Q: The target is the CRISPR-associated protein Csx16 from Pseudomonadota, or possibly one domain of it: MTVWFVSRHEGALAWIRQQPQWRIDRFVAHLDINEIAAGDTVLGTLPVHLAAQVCEKGAAFYFLQIQQPQERRGSEYSADEMAQIGARLQRFDVREISDE

The starting binder is a nanobody: ELQLVESGGGLVQAGGSLTVSCAASGFTFSDYLMGWSRQAPGKERELVAGIDSGGRVMYADTVKGRFTISRDNAKNTLYLQMNSLKPEDTAMYYCARITIDSATLLDSIYWGQGTQVTVSG

In silico complex, binder last:
Amino acid sequence: MTVWFVSRHEGALAWIRQQPQWRIDRFVAHLDINEIAAGDTVLGTLPVHLAAQVCEKGAAFYFLQIQQPQERRGSEYSADEMAQIGARLQRFDVREISDE
Amino acid sequence: ELQLVESGGGLVQAGGSLTVSCAASGFTFSDYLMGWSRQAPGKERELVAGIDSGGRVMYADTVKGRFTISRDNAKNTLYLQMNSLKPEDTAMYYCARITIDSATLLDSIYWGQGTQVTVSG
């Protein structure tokens, strides 16, 4: 059981290290879906098609989101700024629409 | 100019159903990840459902199995069908356009003005 944090954003990386409820085993800039196993947990921001593959493999997906409209300033957000813009992790079940 | 206009909110009894909708304009609706967020009084806004341009859907655990997101790209309209409503679903519901920038991996979320859903009972 491995807990992954997927982000290239320096403020997001600093922010997650300040969240005492999370213990991260792997920090990666890009998710390699082939390394994800059932029972793993994946935190961060992914394209939705990769998030769907994470869930299909039986891993949990937690989406890193901000709650306020922001200009994208990626590497300029500190951990404190991430908290101010309402950064949070929320679990989602992501899947392809079944149109049987 | 980008606009998101929600409608369809109202008062409903617990166990009931309601559909809210969002009319989108000012951008190419079919290209975007769209979603619904909600905010109850005194609580943080939370994303509850999303649907991407490729037909993938995502649901928060608190609404999975009860809520269904859908889109009509020809009408530039987003829907949320809410079934088995509970008092804790009472919130302002916001239509959201969500942009994921893989270079920064942070979301940019654009919201409408919201539509109130109140579940009594």
């Amino acid at each position: 059981m491995t807990v992954w944090f997927v982000s290239r954003h320096e403020g997001a990386l600093a922010w997650i290290r300040q969240q005492p409820q999370w213990r991260i085993d792997r920090f990666v800039a890009h998710l390699d879906i082939n390394e994800i196993a059932a029972g793993d947990t994946v935190l961060g921001t992914l394209p939705v098609h990769l998030a769907a593959q994470v869930c299909e493999k039986g891993a949990a997906f937690y989406f890193l989101q901000i709650q306020q409209p922001q200009e994208r300033r990626g590497s300029e957000y500190s951990a404190d700024e991430m908290a101010q813009i309402g950064a949070r992790l929320q679990r989602f079940d992501v899947r392809e629409i079944s149109d049987e | 100019e980008l606009q998101l206009v929600e409608s369809g909110g109202g008062l409903v009894q617990a166990g009931g159903s309601l559909t809210v909708s969002c009319a989108a304009s000012g951008f190419t609706f079919s290209d975007y990840l769209m979603g619904w967020s909600r905010q109850a009084p005194g609580k943080e806004r939370e994303l509850v459902a999303g649907i991407d341009s490729g037909g993938r859907v995502m649901y928060a655990d608190t609404v999975k199995g009860r809520f269904t997101i859908s889109r009509d790209n020809a009408k530039n309209t987003l829907y949320l069908q809410m079934n088995s409503l509970k008092p804790e679903d009472t919130a302002m519901y916001y239509c959201a356009r969500i942009t994921i920038d893989s270079a920064t991996l942070l979301d940019s979320i654009y919201w409408g003005q919201g539509t109130q859903v109140t579940v009594s009972g």

Where does it sit?

A: All structures and binding effects here are computed, with no experiment behind them. Numbering is sequential along each chain, not by an antibody scheme, and residues are the binder's unless marked as the target's.

CDR2 lies along a target strand, where G55, V57 and Y59 form backbone hydrogen bonds with target I97, R95 and D93. Framework L47 rests against target F63 and F92, while CDR3 reaches target H9, T45 and M82.

Q: R56 contacts target V48 and H49 and forms a salt bridge with target E96. I100 touches target T45 and F63, and L105 also meets that threonine. Will R56W/I100R/L105K let the binder engage more strongly?

A: No, far less strongly, by prediction. No reliable pose emerges. Two new positive charges at hydrophobic contacts could be responsible, but the three mutations cannot be separated.

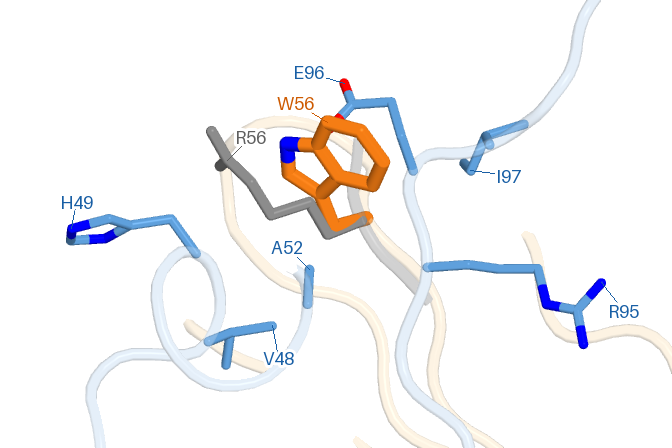
R56W near target V48, H49 and E96, with the old side chain gray, the new one orange and target residues blue. Only one of the repeated predictions is pictured each time, with dashes for its possible hydrogen bonds; some don't hold up in repeat predictions, and the text doesn't count them.

Q: S108 in CDR3 only grazes target Q70. Does S108N reduce the binder's hold?

A: No, the predicted hold becomes firmer, and this variant becomes the working design. N108 has no steady target contact, and the L105 backbone loses a hydrogen bond to target T45, so the contacts do not explain the gain.

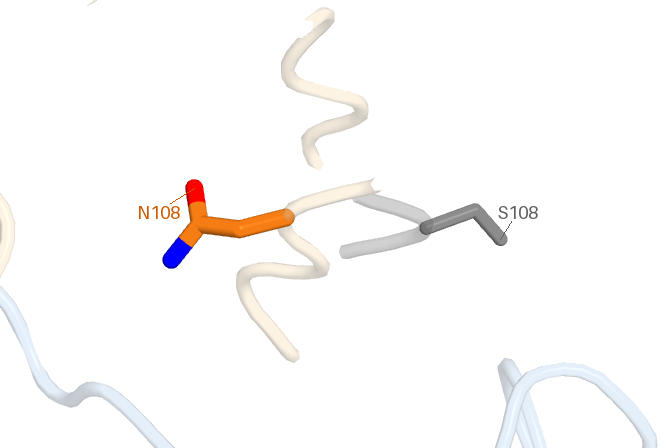
S108N, with no target residue near enough to be drawn.

Q: V57 pairs with target R95 and touches target I97, M58 lies on target F63, F92 and V94, and D107 skims target I66, Q68 and R73. Does V57E/M58H/D107Y favour or disfavour binding?

A: It heavily disfavours predicted binding, leaving no dependable pose. Making two hydrophobic CDR2 residues more polar may be the cost, though no single mutation can be blamed.

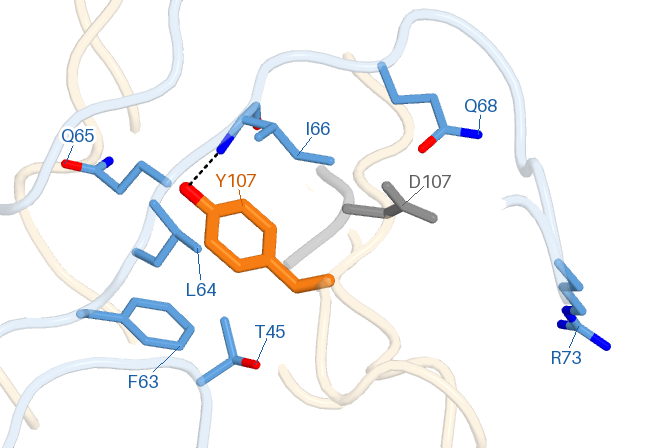
D107Y among target T45, F63, L64 and I66.

Q: T104 brushes target H9, and L105 sits against it. Will T104Q/L105T, together with V57E on the paired strand, strengthen engagement?

A: No, it is expected to be much weaker, and the binder cannot be placed with confidence. V57E is shared with the previous variant, which casts suspicion on a charge beside target I97 without isolating it.

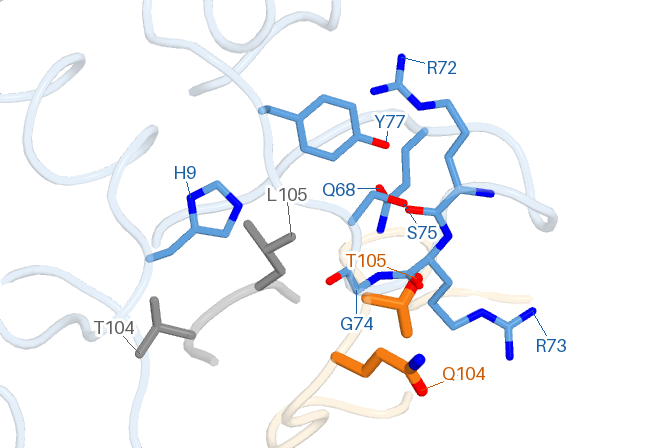
T104Q and L105T near target H9, R73 and Y77.

Q: Does L105P, replacing only that leucine against target H9, loosen the hold?

A: Yes, the modelled hold is reduced. P105 only grazes target H9 and E76. New contacts elsewhere, including a hydrogen bond from D107 to the target G74 backbone, apparently fail to repay the lost packing in this version of the loop.

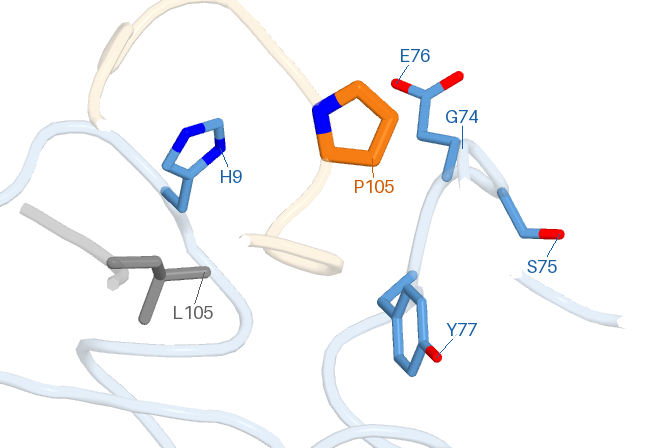
L105P beside target H9, E76 and Y77.

Q: L106 rests on target F63. Is L106S favourable or unfavourable?

A: It is predicted to be unfavourable. S106 instead hydrogen-bonds to the target G74 backbone and touches target S75. That polar contact seems a poor exchange for leucine covering an aromatic ring.

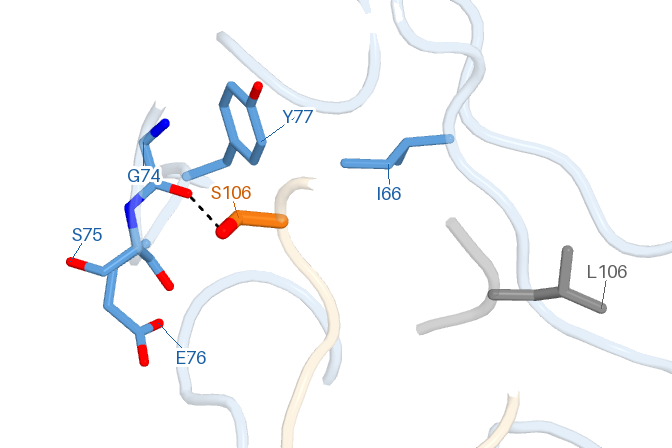
L106S near target I66, G74 and S75.

Q: M58 covers target F63, F92 and V94, Y59 pairs with target D93, and I109 just reaches target R73. Will M58Y/Y59F/I109V engage the target more strongly?

A: No, the prediction is far weaker engagement, with no trustworthy pose. Y59 bonds through its backbone and I109 makes little contact, so the closely packed position 58 is the likeliest source.

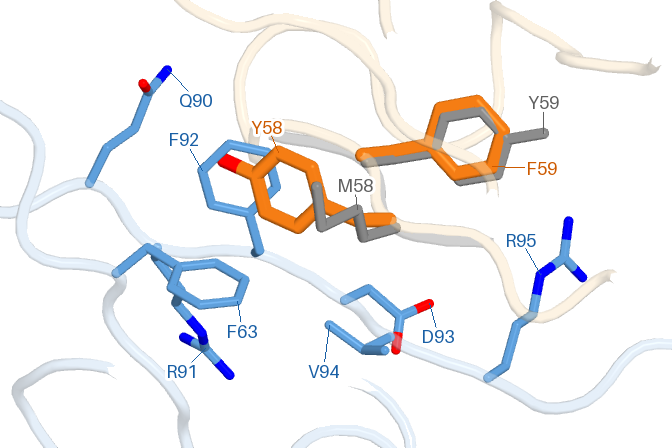
M58Y and Y59F opposite target F63, F92, D93 and V94.

Q: Does L106G, removing the side chain that lies on target F63, weaken the hold?

A: Yes, the computed hold weakens. G106 makes only glancing contact with target I66. Although L47 picks up contact with target F63, the loop probably misses its own hydrophobic anchor there.

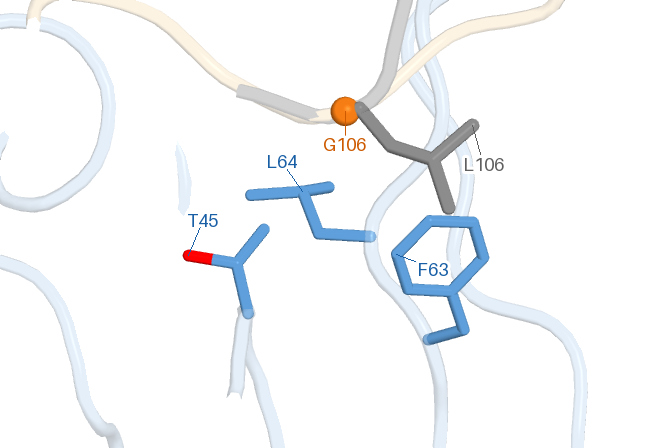
L106G near target T45, F63 and L64.

Q: L33 in CDR1 leans on target V48. Comment on whether L33K favours binding.

A: It strongly disfavours binding in the prediction, and no clear pose remains. A valine offers nothing to compensate a lysine's charge for leaving water, which may explain the loss.

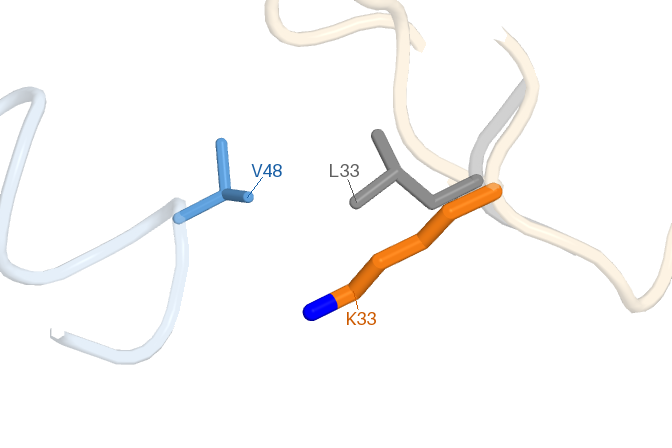
L33K beside target V48.

Q: Will M58Y alone, at the contact with target F63, F92 and V94, give stronger engagement?

A: No, modelled engagement is far weaker, again without a settled pose. This mutation is therefore damaging by itself. Flexible methionine can presumably fit among those hydrophobic side chains where a rigid, bulkier tyrosine cannot.

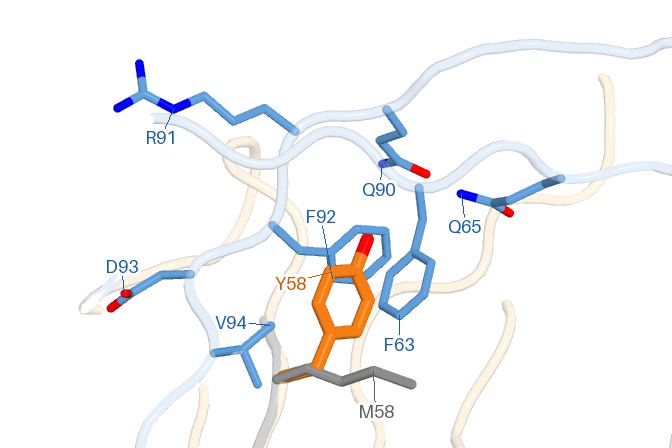
M58Y against target F63, F92 and V94.

Q: L106V keeps a hydrophobic residue at the contact with target F63. Does it reduce the hold?

A: Yes, the hold is expected to drop. V106 still meets target F63, so merely touching the ring is not enough. The shorter, beta-branched valine may cover it less well or constrain the loop differently.

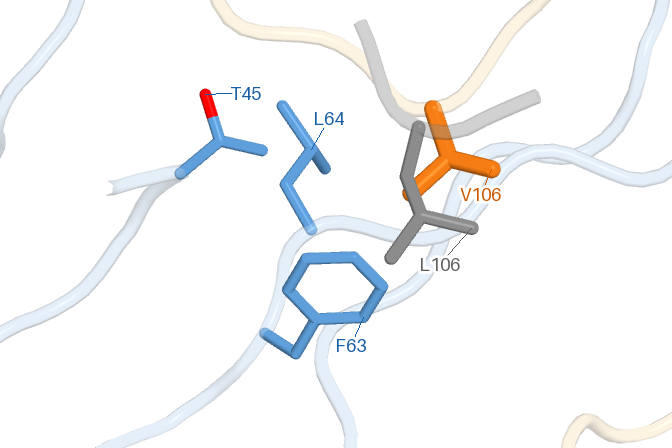
L106V near target T45, F63 and L64.

Q: R56 contacts target V48, H49 and E96, L106 lies on target F63, and D107 skims target I66, Q68 and R73. Does R56Y/L106G/D107Y favour or disfavour binding?

A: It favours predicted binding, and all three join S108N in the working design. Y56 gives up the salt bridge but keeps those neighbours and adds target A52. G106 makes little contact, while Y107 takes over target F63 and pairs backbones with target I66.

Since L106G alone is a loss, glycine may be acceptable here because its neighbour now supplies the anchor. This variant cannot apportion the credit.

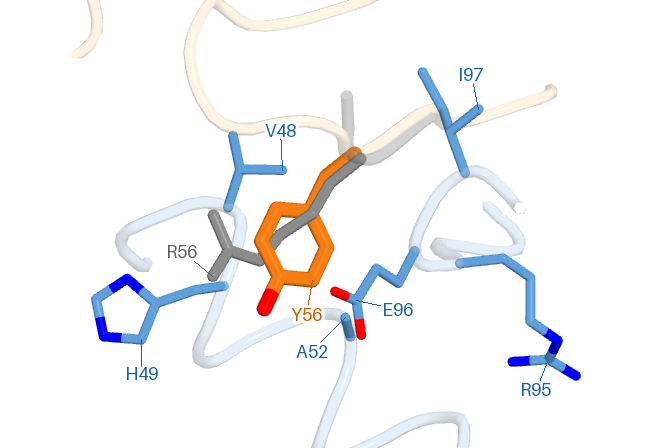
R56Y among target V48, H49, A52 and E96.

Q: With Y107 on target F63 and bonded to target I66, will Y107L let the binder engage more strongly?

A: No, much less strongly, as computed. L107 still touches target F63, but the backbone bond to target I66 disappears. The tyrosine may position the loop in a way that hydrophobicity alone cannot.

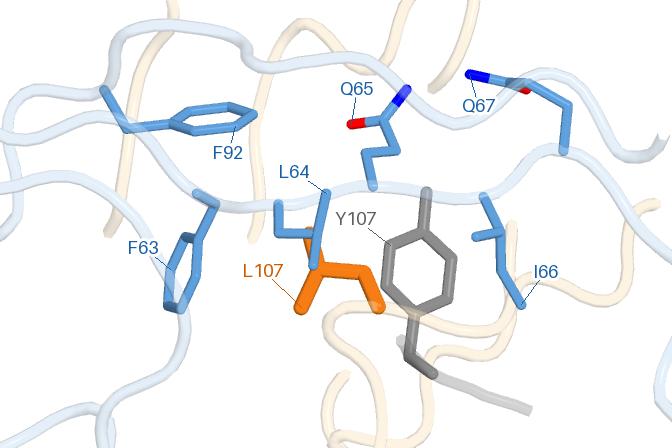
Y107L near target F63, L64 and I66.

Q: L33 now only brushes target V48. Does L33Y loosen the hold?

A: Yes, the predicted hold falls sharply. Y33 makes fuller contact with target V48, so the contacts do not account for the loss. Perhaps the larger ring disturbs nearby binder loops.

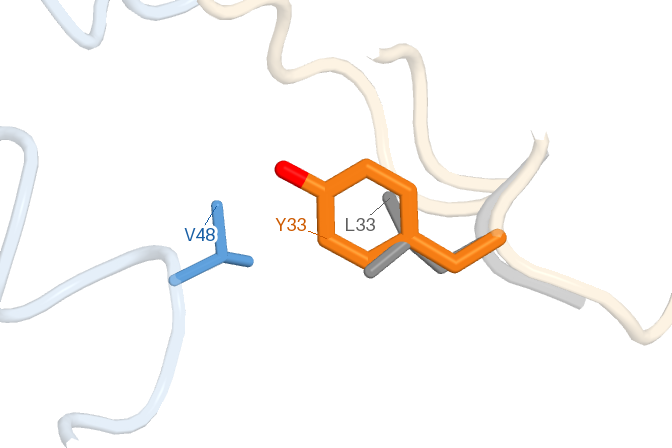
L33Y beside target V48.

Q: V57 pairs with the target R95 backbone and lies against target R95 and I97. Is V57T favourable or unfavourable?

A: It is modelled as highly unfavourable, with no convincing pose. Threonine has nearly valine's shape, with a hydroxyl replacing a methyl, which suggests that this spot needs a nonpolar surface. That fits both variants carrying V57E.

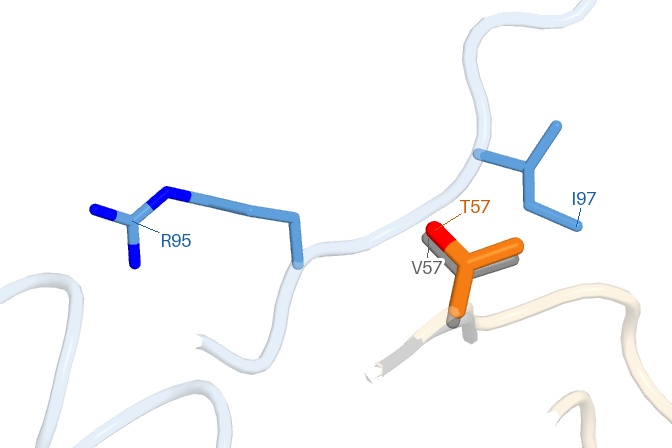
V57T beside target R95 and I97.

Q: Y59 pairs with target D93, S102 grazes target R8 and T45, and L105 rests on target H9 and M82. Will Y59R/S102N/L105M strengthen engagement?

A: No, predicted engagement is about as strong, and the working design stays unchanged. R59 keeps the backbone bond, and N102 finds no lasting partner. M105 touches target H9, and its backbone bonds to target T45. These positions may be fairly tolerant, although opposing effects could cancel.

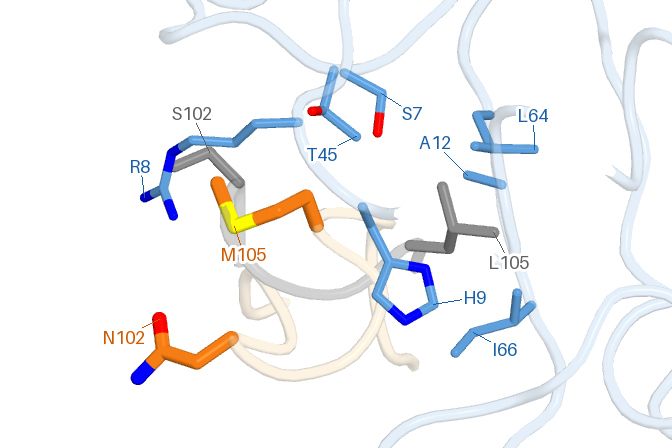
S102N and L105M near target R8, H9 and T45.

Q: L105 contacts target H9 and M82, in a loop that now carries G106 and Y107. Does L105P reduce the hold in this setting?

A: No, the modelled hold becomes firmer, and the mutation enters the working design. P105 nestles among target H9, I66, Y77 and M82. The S102 and T104 backbones gain hydrogen bonds to target H9, and D101 forms a salt bridge with target R73, though D61 loses its packing against target R91.

The same mutation is a loss in the earlier loop. Proline restricts the backbone, and plausibly its new neighbours allow that restricted shape to fit the target.

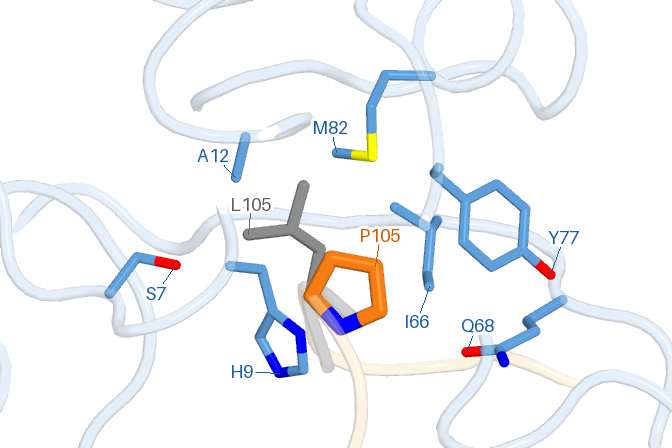
L105P among target H9, I66, Y77 and M82.

Q: Y107 now lies against target T45, F61 and F63, hydrogen-bonds to the target L46 backbone, and pairs backbones with target L64 and I66. Does reverting it with Y107D favour or disfavour binding?

A: It greatly disfavours computed binding, and no reliable pose survives. A short, charged aspartate probably cannot fill this largely hydrophobic space. Together with Y107L, this singles out the tyrosine as a major contributor.

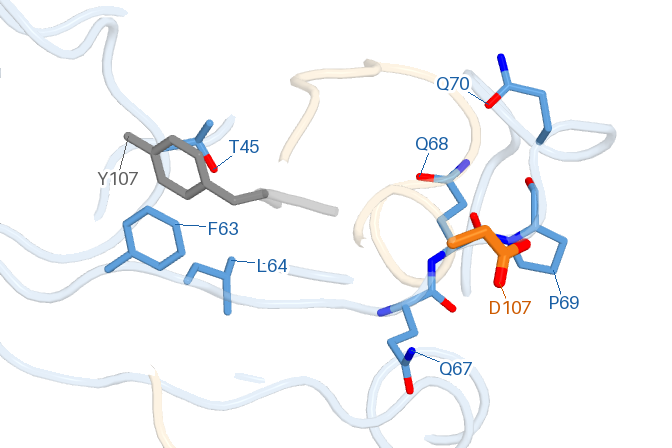
Y107D near target T45, F63 and L64.

Q: Y56 touches target V48, H49, A52 and E96. Will the reversion Y56R give stronger engagement?

A: No, it is predicted to be weaker. R56 restores the salt bridge with target E96 and touches target R95, but loses target A52. An aromatic ring against the target helix seems worth more than a charge pair that must compete with water.

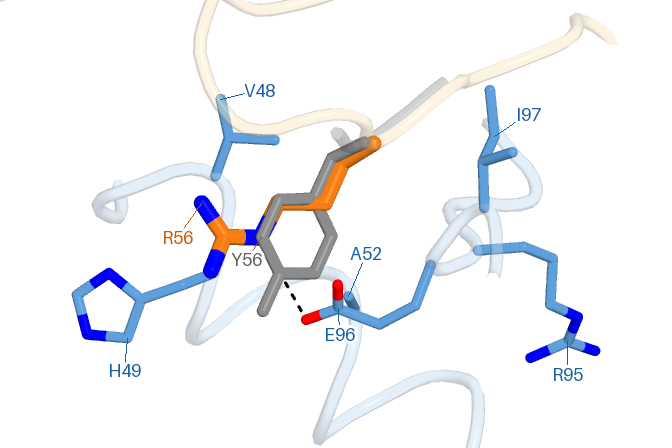
Y56R among target V48, H49, A52 and E96.

Q: Which design comes out best overall?

A: The one carrying R56Y/L105P/L106G/D107Y/S108N. It is predicted to bind far better than the start, with moderate confidence in its interface. Its sequence is: ELQLVESGGGLVQAGGSLTVSCAASGFTFSDYLMGWSRQAPGKERELVAGIDSGGYVMYADTVKGRFTISRDNAKNTLYLQMNSLKPEDTAMYYCARITIDSATPGYNIYWGQGTQVTVSG

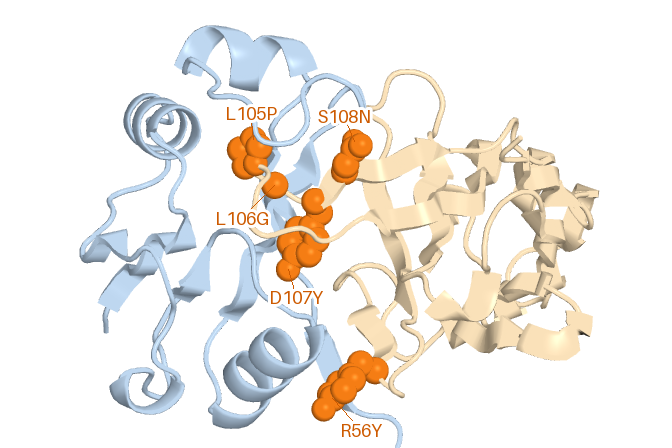
The whole final complex, with the target pale blue, the binder pale orange and side chains that differ from the start as orange spheres.

Q: What does this target want from a binder?

A: The predictions favour a CDR2 that pairs its backbone with target D93, R95 and I97 and presents well-fitted side chains: tyrosine at 56 against the target helix, nonpolar valine at 57, and flexible methionine at 58 over target F63, F92 and V94. Leucine suits position 33 beside target V48.

In CDR3 they favour tyrosine at 107, combining aromatic packing with hydrogen bonds. Proline at 105 helps in the design that already has G106 and Y107, and asparagine is preferred to serine at 108 for no evident reason.

They argue against polarity at 57, tyrosine at 58, lysine or tyrosine at 33, and leucine or aspartate in place of Y107. They also disfavour shrinking L106 unless a neighbour in the loop takes over its contact with target F63.